The starting design is a 69-residue minibinder that lies edge to edge with a strand of its target, a type II toxin-antitoxin system HicB family antitoxin from Avibacterium paragallinarum.

Target sequence: MIFTVAVETPQNEDQAFGMAVPALCQLNYGCFSAADTVEELLPMVTEAIRLNLESMVDDGIDLTTLHDKGYAHYKTDPDYADFDSWLLVDIDLTEYLGDKQTIAIDIPDYLLKRVDRRIAEMGNIYKTRSGFFATAAHRELYAHGNPES

Starting binder: EIEKEYLVEYEVSEDGKIYLFAKPIDGDIPYKITFVSKLKKKEDLSLEEQIEVAKKRLISLIKKVKGNR

Computed backbone of the complex, before any changes:
Amino acid sequence: MIFTVAVETPQNEDQAFGMAVPALCQLNYGCFSAADTVEELLPMVTEAIRLNLESMVDDGIDLTTLHDKGYAHYKTDPDYADFDSWLLVDIDLTEYLGDKQTIAIDIPDYLLKRVDRRIAEMGNIYKTRSGFFATAAHRELYAHGNPES
Amino acid sequence: EIEKEYLVEYEVSEDGKIYLFAKPIDGDIPYKITFVSKLKKKEDLSLEEQIEVAKKRLISLIKKVKGNR
């Protein structure tokens, strides 16, 4: 996925480059970075993006719903008026989505009917039974804290 | 002062990067703000001072994106 990055160029030696990632500053998230040199811009913001994506996966967010509106949109957005430069960063989301596996499970009929009803009622959140169960598994894995190893 | 509005956690990498993770104090919905920067090498800055510099950079960026309304 290509992410637009808004950049604020430093005005003096006491300031750093500032960066914001508009596609990740929505849905109650925020993604920011800073660097002292031009060669550090890409490594710093790339790591900030990856950390934000990991946090979203941990929260059960479907990363396929992410949308970058493009440079042309953000450069005219008042929220980004203080930014003077722009970068494009391509991040391979496969690392966070993983390969799909097909499994068979036994679910009581009464529970599955309730799942299907919830999917129908909340179609903007759940698209399929597979999507529902993936979200539920994410939530359950983190509902009781991480086990110590 | 970012701590007035956000709960902030930090991490420091082996190569001197500062990671900040922030969420609003009063939110029931998890807001997760991520920030990564590499510290300038300064011989007289303590770890706490370096974290405060990173926090100042983060709040400046938040204000530019969220405070223009």
């Amino acid at each position: 996925m290509i992410f637009t990055v808004a950049v604020e160029t430093p005005q003096n030696e006491d300031q750093a480059f500032g960066m914001a990632v508009p596609a990740l500053c929505q849905l109650n998230y925020g993604c920011f970075s800073a660097a002292d040199t031009v060669e550090e811009l890409l490594p710093m913001v790339t790591e900030a993006i990856r950390l934000n994506l990991e946090s979203m996966v941990d929260d059960g967010i479907d990363l396929t719903t992410l949308h970058d509106k493009g440079y042309a949109h953000y450069k005219t957005d008042p929220d980004y008026a203080d930014f003077d430069s722009w970068l494009l960063v391509d991040i391979d989301l496969t690392e966070y989505l993983g390969d799909k596996q097909t499994i068979a499970i036994d679910i009581p009929d009464y529970l599955l009917k309730r799942v299907d009803r919830r999917i129908a009622e909340m179609g903007n959140i759940y698209k399929t039974r597979s999507g529902f169960f993936a979200t539920a598994a994410h939530r359950e894995l983190y509902a009781h804290g991480n086990p110590e190893s | 002062e970012i701590e007035k509005e956000y709960l902030v956690e930090y991490e420091v990498s082996e190569d001197g990067k500062i990671y900040l993770f922030a969420k609003p104090i009063d939110g029931d919905i998890p807001y997760k703000i991520t920030f990564v920067s590499k510290l300038k090498k300064k011989e007289d800055l303590s770890l706490e001072e370096q974290i405060e510099v990173a926090k100042k950079r983060l709040i400046s960026l938040i204000k530019k994106v969220k405070g223009n309304r």

The binder's third strand, K32 to S37, makes backbone hydrogen bonds to the target strand running from N28 to A34. On one side, its second strand meets the target helix bearing M44, E47 and L51. On the other, its helix covers target F32, Y80 and F83.

All structures and changes in binding here come from computer prediction, with no laboratory measurement. Each step makes substitutions in the best binder so far, called the parent.

## Step 1: K17->E

Binder K17 rests against target M44 and forms a salt bridge with target E47. What happens when its charge is reversed?

Result: Predicted affinity is about the same, and the parent stays. E17 still touches M44 but puts a negative charge near E47, so this salt bridge appears dispensable.

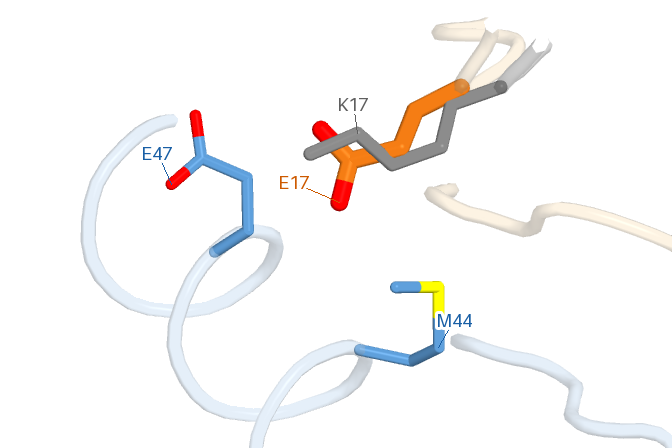
K17->E beside target M44 and E47, with the old side chain gray, the new one orange and target residues blue. These views use one predicted model apiece and draw its polar contacts as dashes; the text counts only contacts that most of the models share.

## Step 2: Y19->R

Binder Y19 hydrogen-bonds to target E47 and leans on target L51. How does arginine compare?

Result: The modelled interface improves, and this design becomes the parent. R19 forms a salt bridge with E47 and keeps the L51 contact, probably because its charged tip sits on a long, nonpolar stem. Elsewhere, binder K66 gains a hydrogen bond to the backbone of target C25.

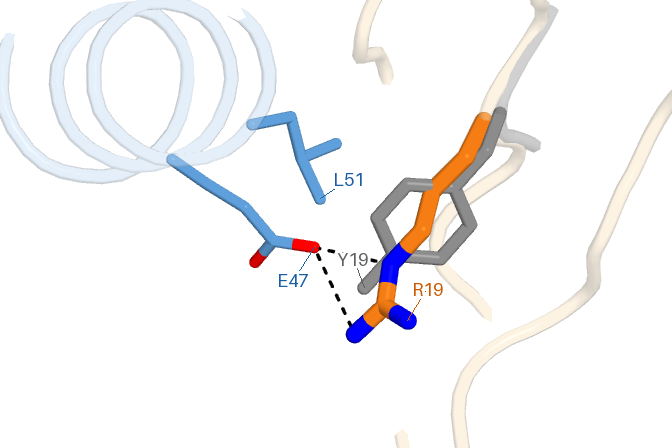
Y19->R with target E47 and L51.

## Step 3: K38->R, L61->K, V65->I

Binder K38 touches target M44. In the binder helix, L61 meets target G18, F32 and F83, while V65 meets target F32, Y80 and F83. What do these three substitutions do?

Result: Computed binding goes down, so none is kept. R38 and K61 form salt bridges with target E40 and E8, respectively, but I65 loses F83. A charge among aromatic rings may cost more than the bridges return, though no substitution is isolated.

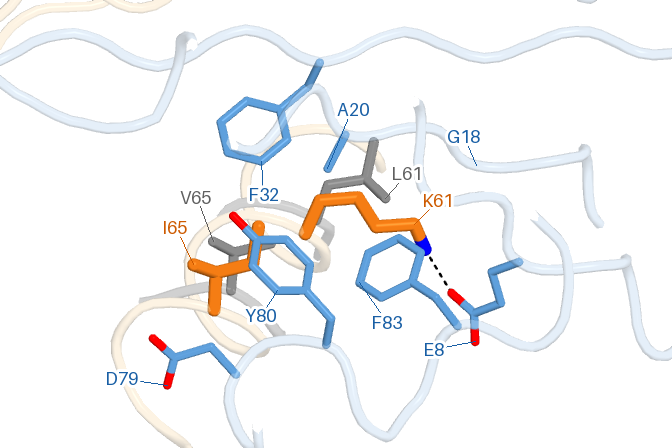
L61->K and V65->I near target E8, F32, Y80 and F83.

## Step 4: K17->E, K41->N, L61->F

The charge reversal beside target E47 returns. Binder K41 holds target D36 through a backbone hydrogen bond, and L61 sits against target F32 and F83. How does this combination fare?

Result: Predicted affinity decreases sharply, and the parent stands. N41 has no lasting contact with the target, F61 misses F83, and binder L58 loses F32. Since K17->E alone changed little, the bulky ring at 61 is a plausible, unproven cause.

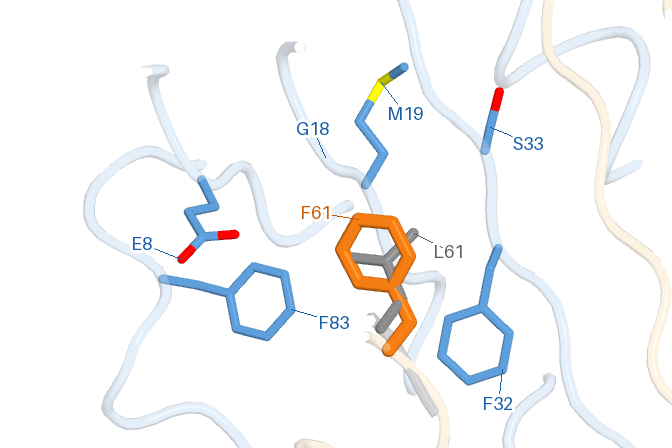
L61->F near target G18, F32 and F83.

## Step 5: K17->Y, S37->M, K40->H

Binder K17 pairs with target E47, S37 touches target A34, and K40 has a salt bridge to target E40 and a backbone hydrogen bond to target D36. Does replacing them matter?

Result: The predicted effect is neutral, leaving the parent in place. Y17 lies against target M44 and E47, M37 only grazes the target, and H40 hydrogen-bonds to D36. Binder K38 now bridges to E40, perhaps offsetting the lost charge pairs.

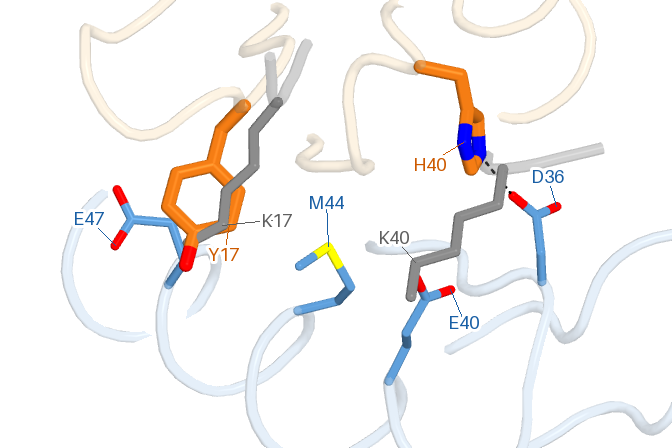
K17->Y and K40->H with target D36, E40, M44 and E47.

## Step 6: Y31->M

Binder Y31, in the loop before the pairing strand, rests on target N28. What does methionine do here?

Result: Computed binding holds level, and the substitution is dropped. M31 touches N28 too, suggesting that this contact needs no ring.

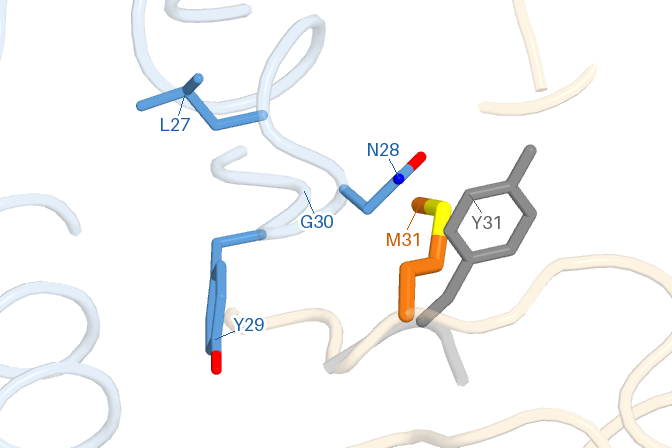
Y31->M beside target N28 and Y29.

## Step 7: F35->D

Binder F35, midway along the pairing strand, covers target F32, S33 and A34. What follows from placing aspartate there?

Result: The substitution is predicted to weaken binding greatly and is discarded. D35 hardly reaches those residues, and binder S37 loses A34. A short, charged side chain probably leaves a gap and is costly to shield from water.

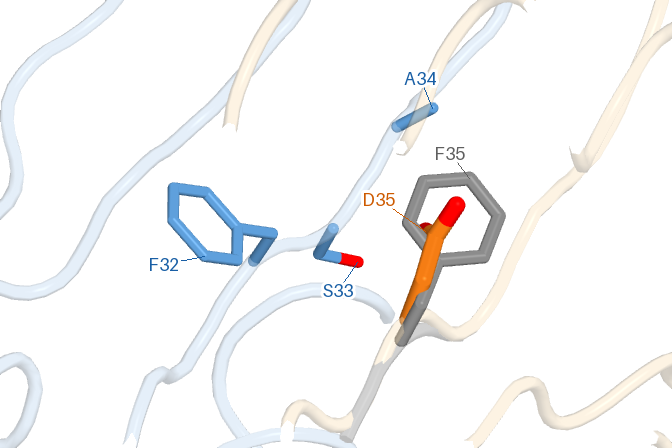
F35->D opposite target F32, S33 and A34.

## Step 8: K17->L, R19->I, K41->E

Binder K17 and R19 both form salt bridges with target E47, while K41 contacts target D36. What if all three positive charges go?

Result: Predicted affinity barely moves, and the parent remains. L17 lies against target M44 and E47, I19 keeps target L51, and E41 loses hold of the target. Nonpolar contact with this helix may be able to replace charge pairing.

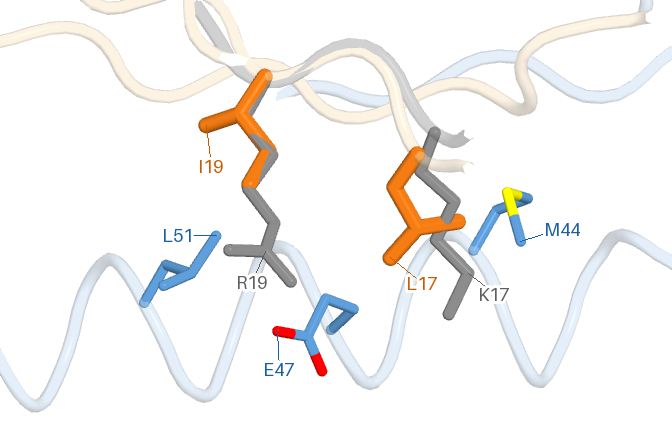
K17->L and R19->I against target M44, E47 and L51.

## Step 9: F21->M, V36->H, K38->G

Binder F21 touches target L51, and K38 touches target M44. V36 makes backbone hydrogen bonds to target F32, S33 and A34, with its side chain against target E47 and A48. How does the interface respond?

Result: The modelled interface deteriorates badly, so these are set aside. H36 hydrogen-bonds to E47 but loses A48 and the backbone bond to F32. M21 leaves L51, and G38 makes only glancing contact. Histidine may be too large for this spot, though the other losses could contribute.

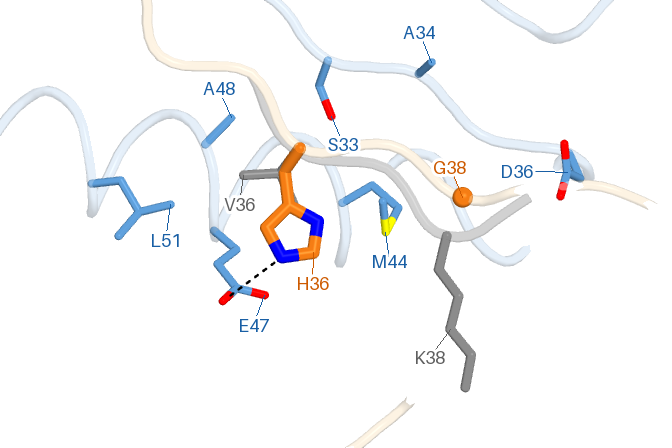
V36->H and K38->G near target A34, M44, E47 and A48.

## Step 10: I33->S, K40->Y, K41->R

Binder I33, in the pairing strand, lies over target G30 and F32. In the loop beyond, K40 and K41 both contact target D36. What comes of changing them together?

Result: The predicted effect is negative, and the parent is retained. S33 still reaches G30 and F32, Y40 meets target A16, and the loop loses its backbone bonds to D36. Serine's smaller nonpolar surface, the looser loop or both may be responsible.

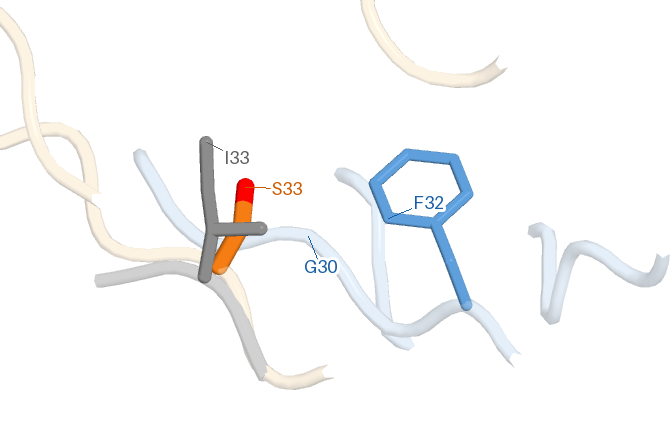
I33->S over target G30 and F32.

## Step 11: R19->D, F35->S, V65->T

Binder R19 pairs with target E47, while F35 and V65 both touch target F32. How do aspartate, serine and threonine serve instead?

Result: Computed binding goes down, and none is carried forward. D19 keeps target L51 but cannot bridge to E47. S35 hydrogen-bonds to the F32 backbone but gives up target S33 and A34, while T65 keeps valine's contacts. Reduced nonpolar cover around F32 is one possible explanation.

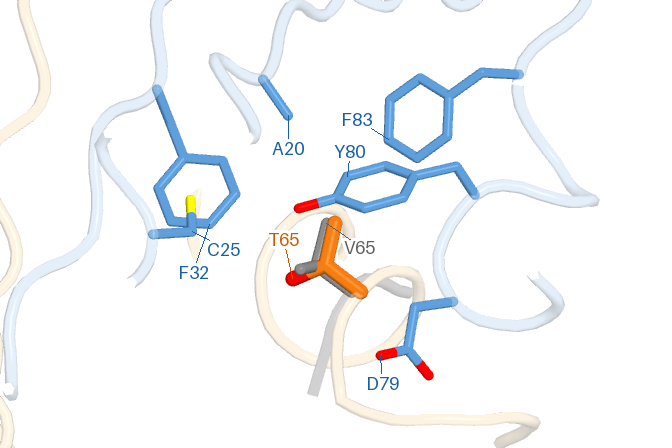
V65->T among target F32, Y80 and F83.

## Step 12: I33->L, V36->T, S37->G

All three binder positions lie in the pairing strand: I33 on target G30 and F32, V36 on target E47 and A48, and S37 on target A34. What is their joint effect?

Result: Predicted affinity decreases steeply, so the parent stays. T36 adds hydrogen bonds to target S33 and the M44 backbone, but L33 loses F32 and G37 scarcely meets A34. Leucine and especially glycine favor strands less than the residues they replace, which may loosen the pairing.

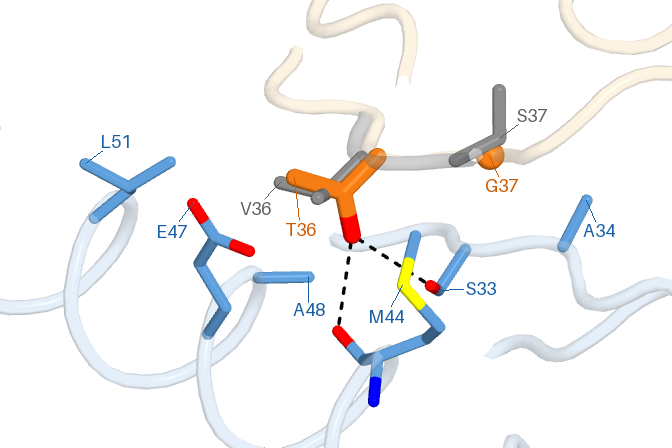
V36->T and S37->G near target S33, A34, M44 and A48.

## Step 13: K66->L

Binder K66, late in the helix, hydrogen-bonds to the backbone of target C25. What does leucine do in its place?

Result: The substitution is predicted to strengthen binding and gives a new parent. L66 gives up the hydrogen bond and settles against target F32. It likely extends the nonpolar cluster that binder L58, L61, I62 and V65 form around that ring.

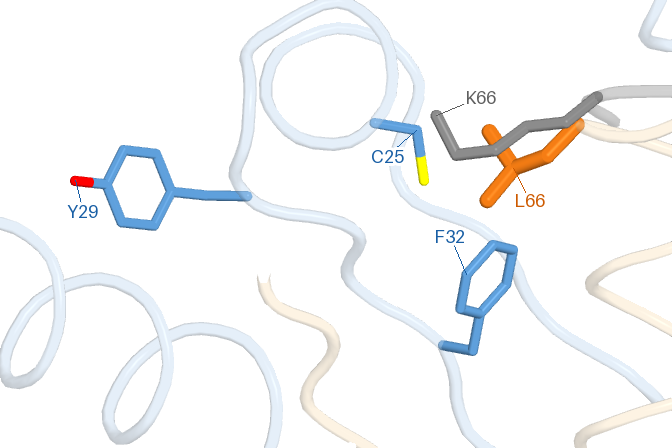
K66->L near target C25, Y29 and F32.

## Step 14: S13->T

Binder S13, in the first strand, just brushes target E47. Does an extra methyl group register?

Result: The modelled interface is essentially unchanged, and serine stays. T13 is equally marginal, probably too peripheral to matter.

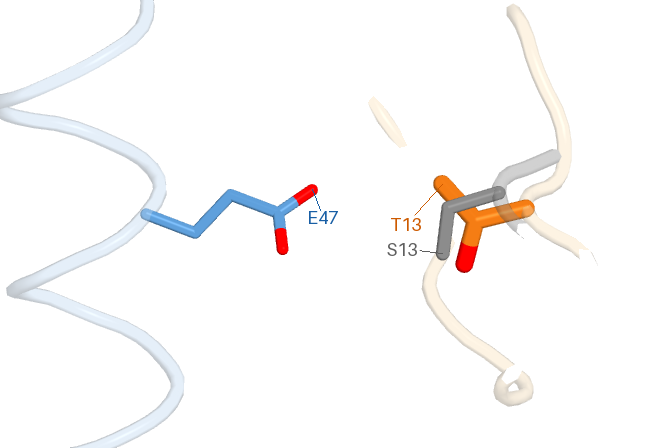
S13->T near target E47.

## Step 15: E3->D, G27->P, F35->Y

Binder E3 and G27 sit in loops without consistent target contact, while F35 covers target F32, S33 and A34. Where do these substitutions lead?

Result: Predicted affinity increases, and all three enter the parent. Y35 keeps the ring's contacts, while D3 and P27 stay off the target. Binder P30 now meets target N28, and L39 reaches target A16 and A34. Proline may stiffen its loop, but the credit cannot be assigned to one substitution.

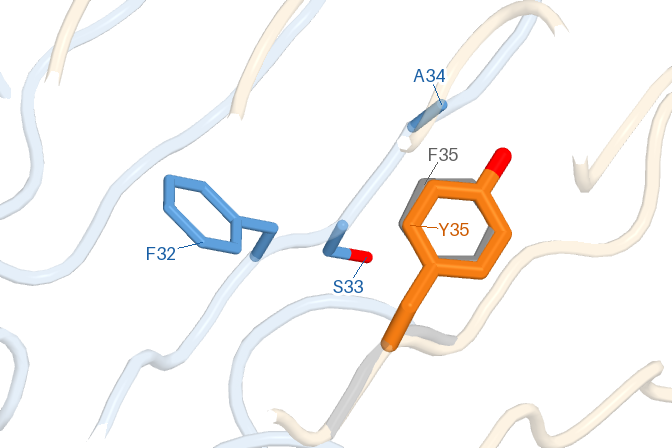
F35->Y against target F32, S33 and A34.

## Step 16: K40->N

Binder K40 forms a salt bridge with target E40 and a backbone hydrogen bond to target D36. What changes with asparagine?

Result: Computed binding stays about level, and the parent is kept. N40 only skims D36, but binder K38 picks up the bridge to E40, which may compensate.

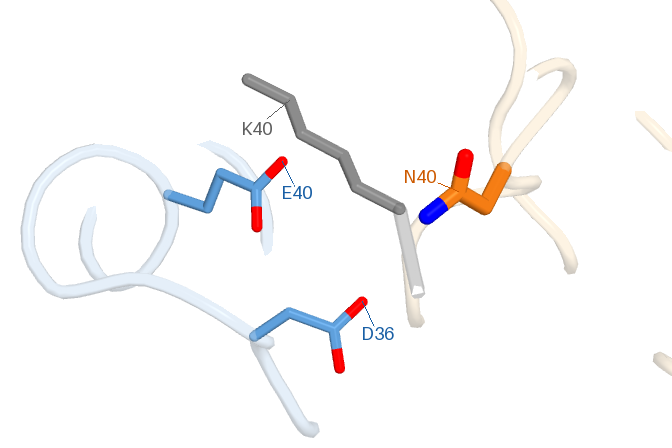
K40->N beside target D36 and E40.

## What the target favors

The best design comes from step 15 and carries E3->D, Y19->R, G27->P, F35->Y and K66->L. Its modelled interface is confident, and its predicted binding is far better than the start's.

Final binder: EIDKEYLVEYEVSEDGKIRLFAKPIDPDIPYKITYVSKLKKKEDLSLEEQIEVAKKRLISLIKKVLGNR

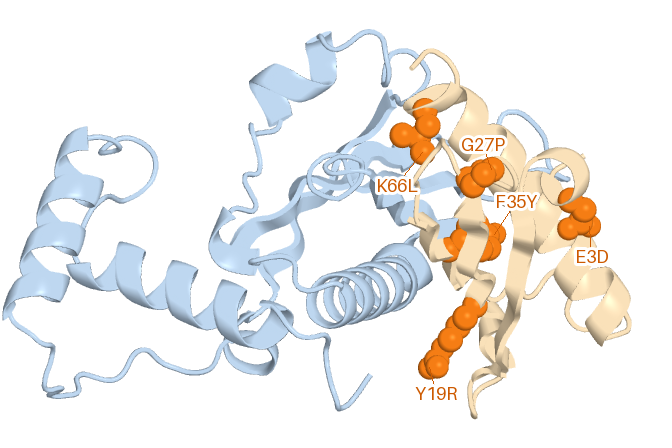
The final complex, with the target pale blue, the binder pale orange and side chains that differ from the start as orange spheres.

The predictions favor an intact binder strand from 32 to 37, paired with the target's edge, with nonpolar cover around target F32. That means an aromatic ring at binder position 35 and aliphatic side chains at 58, 61, 62, 65 and 66. Designs replacing binder I33, V36 or L61 all fare worse, though always with other substitutions present.

Against the target helix, arginine at binder position 19 suits both E47 and L51. Binder positions 17, 31 and 40 are more forgiving. The predictions argue against a small polar or charged residue at 35, and against trading nonpolar contact or strand pairing for extra salt bridges and hydrogen bonds.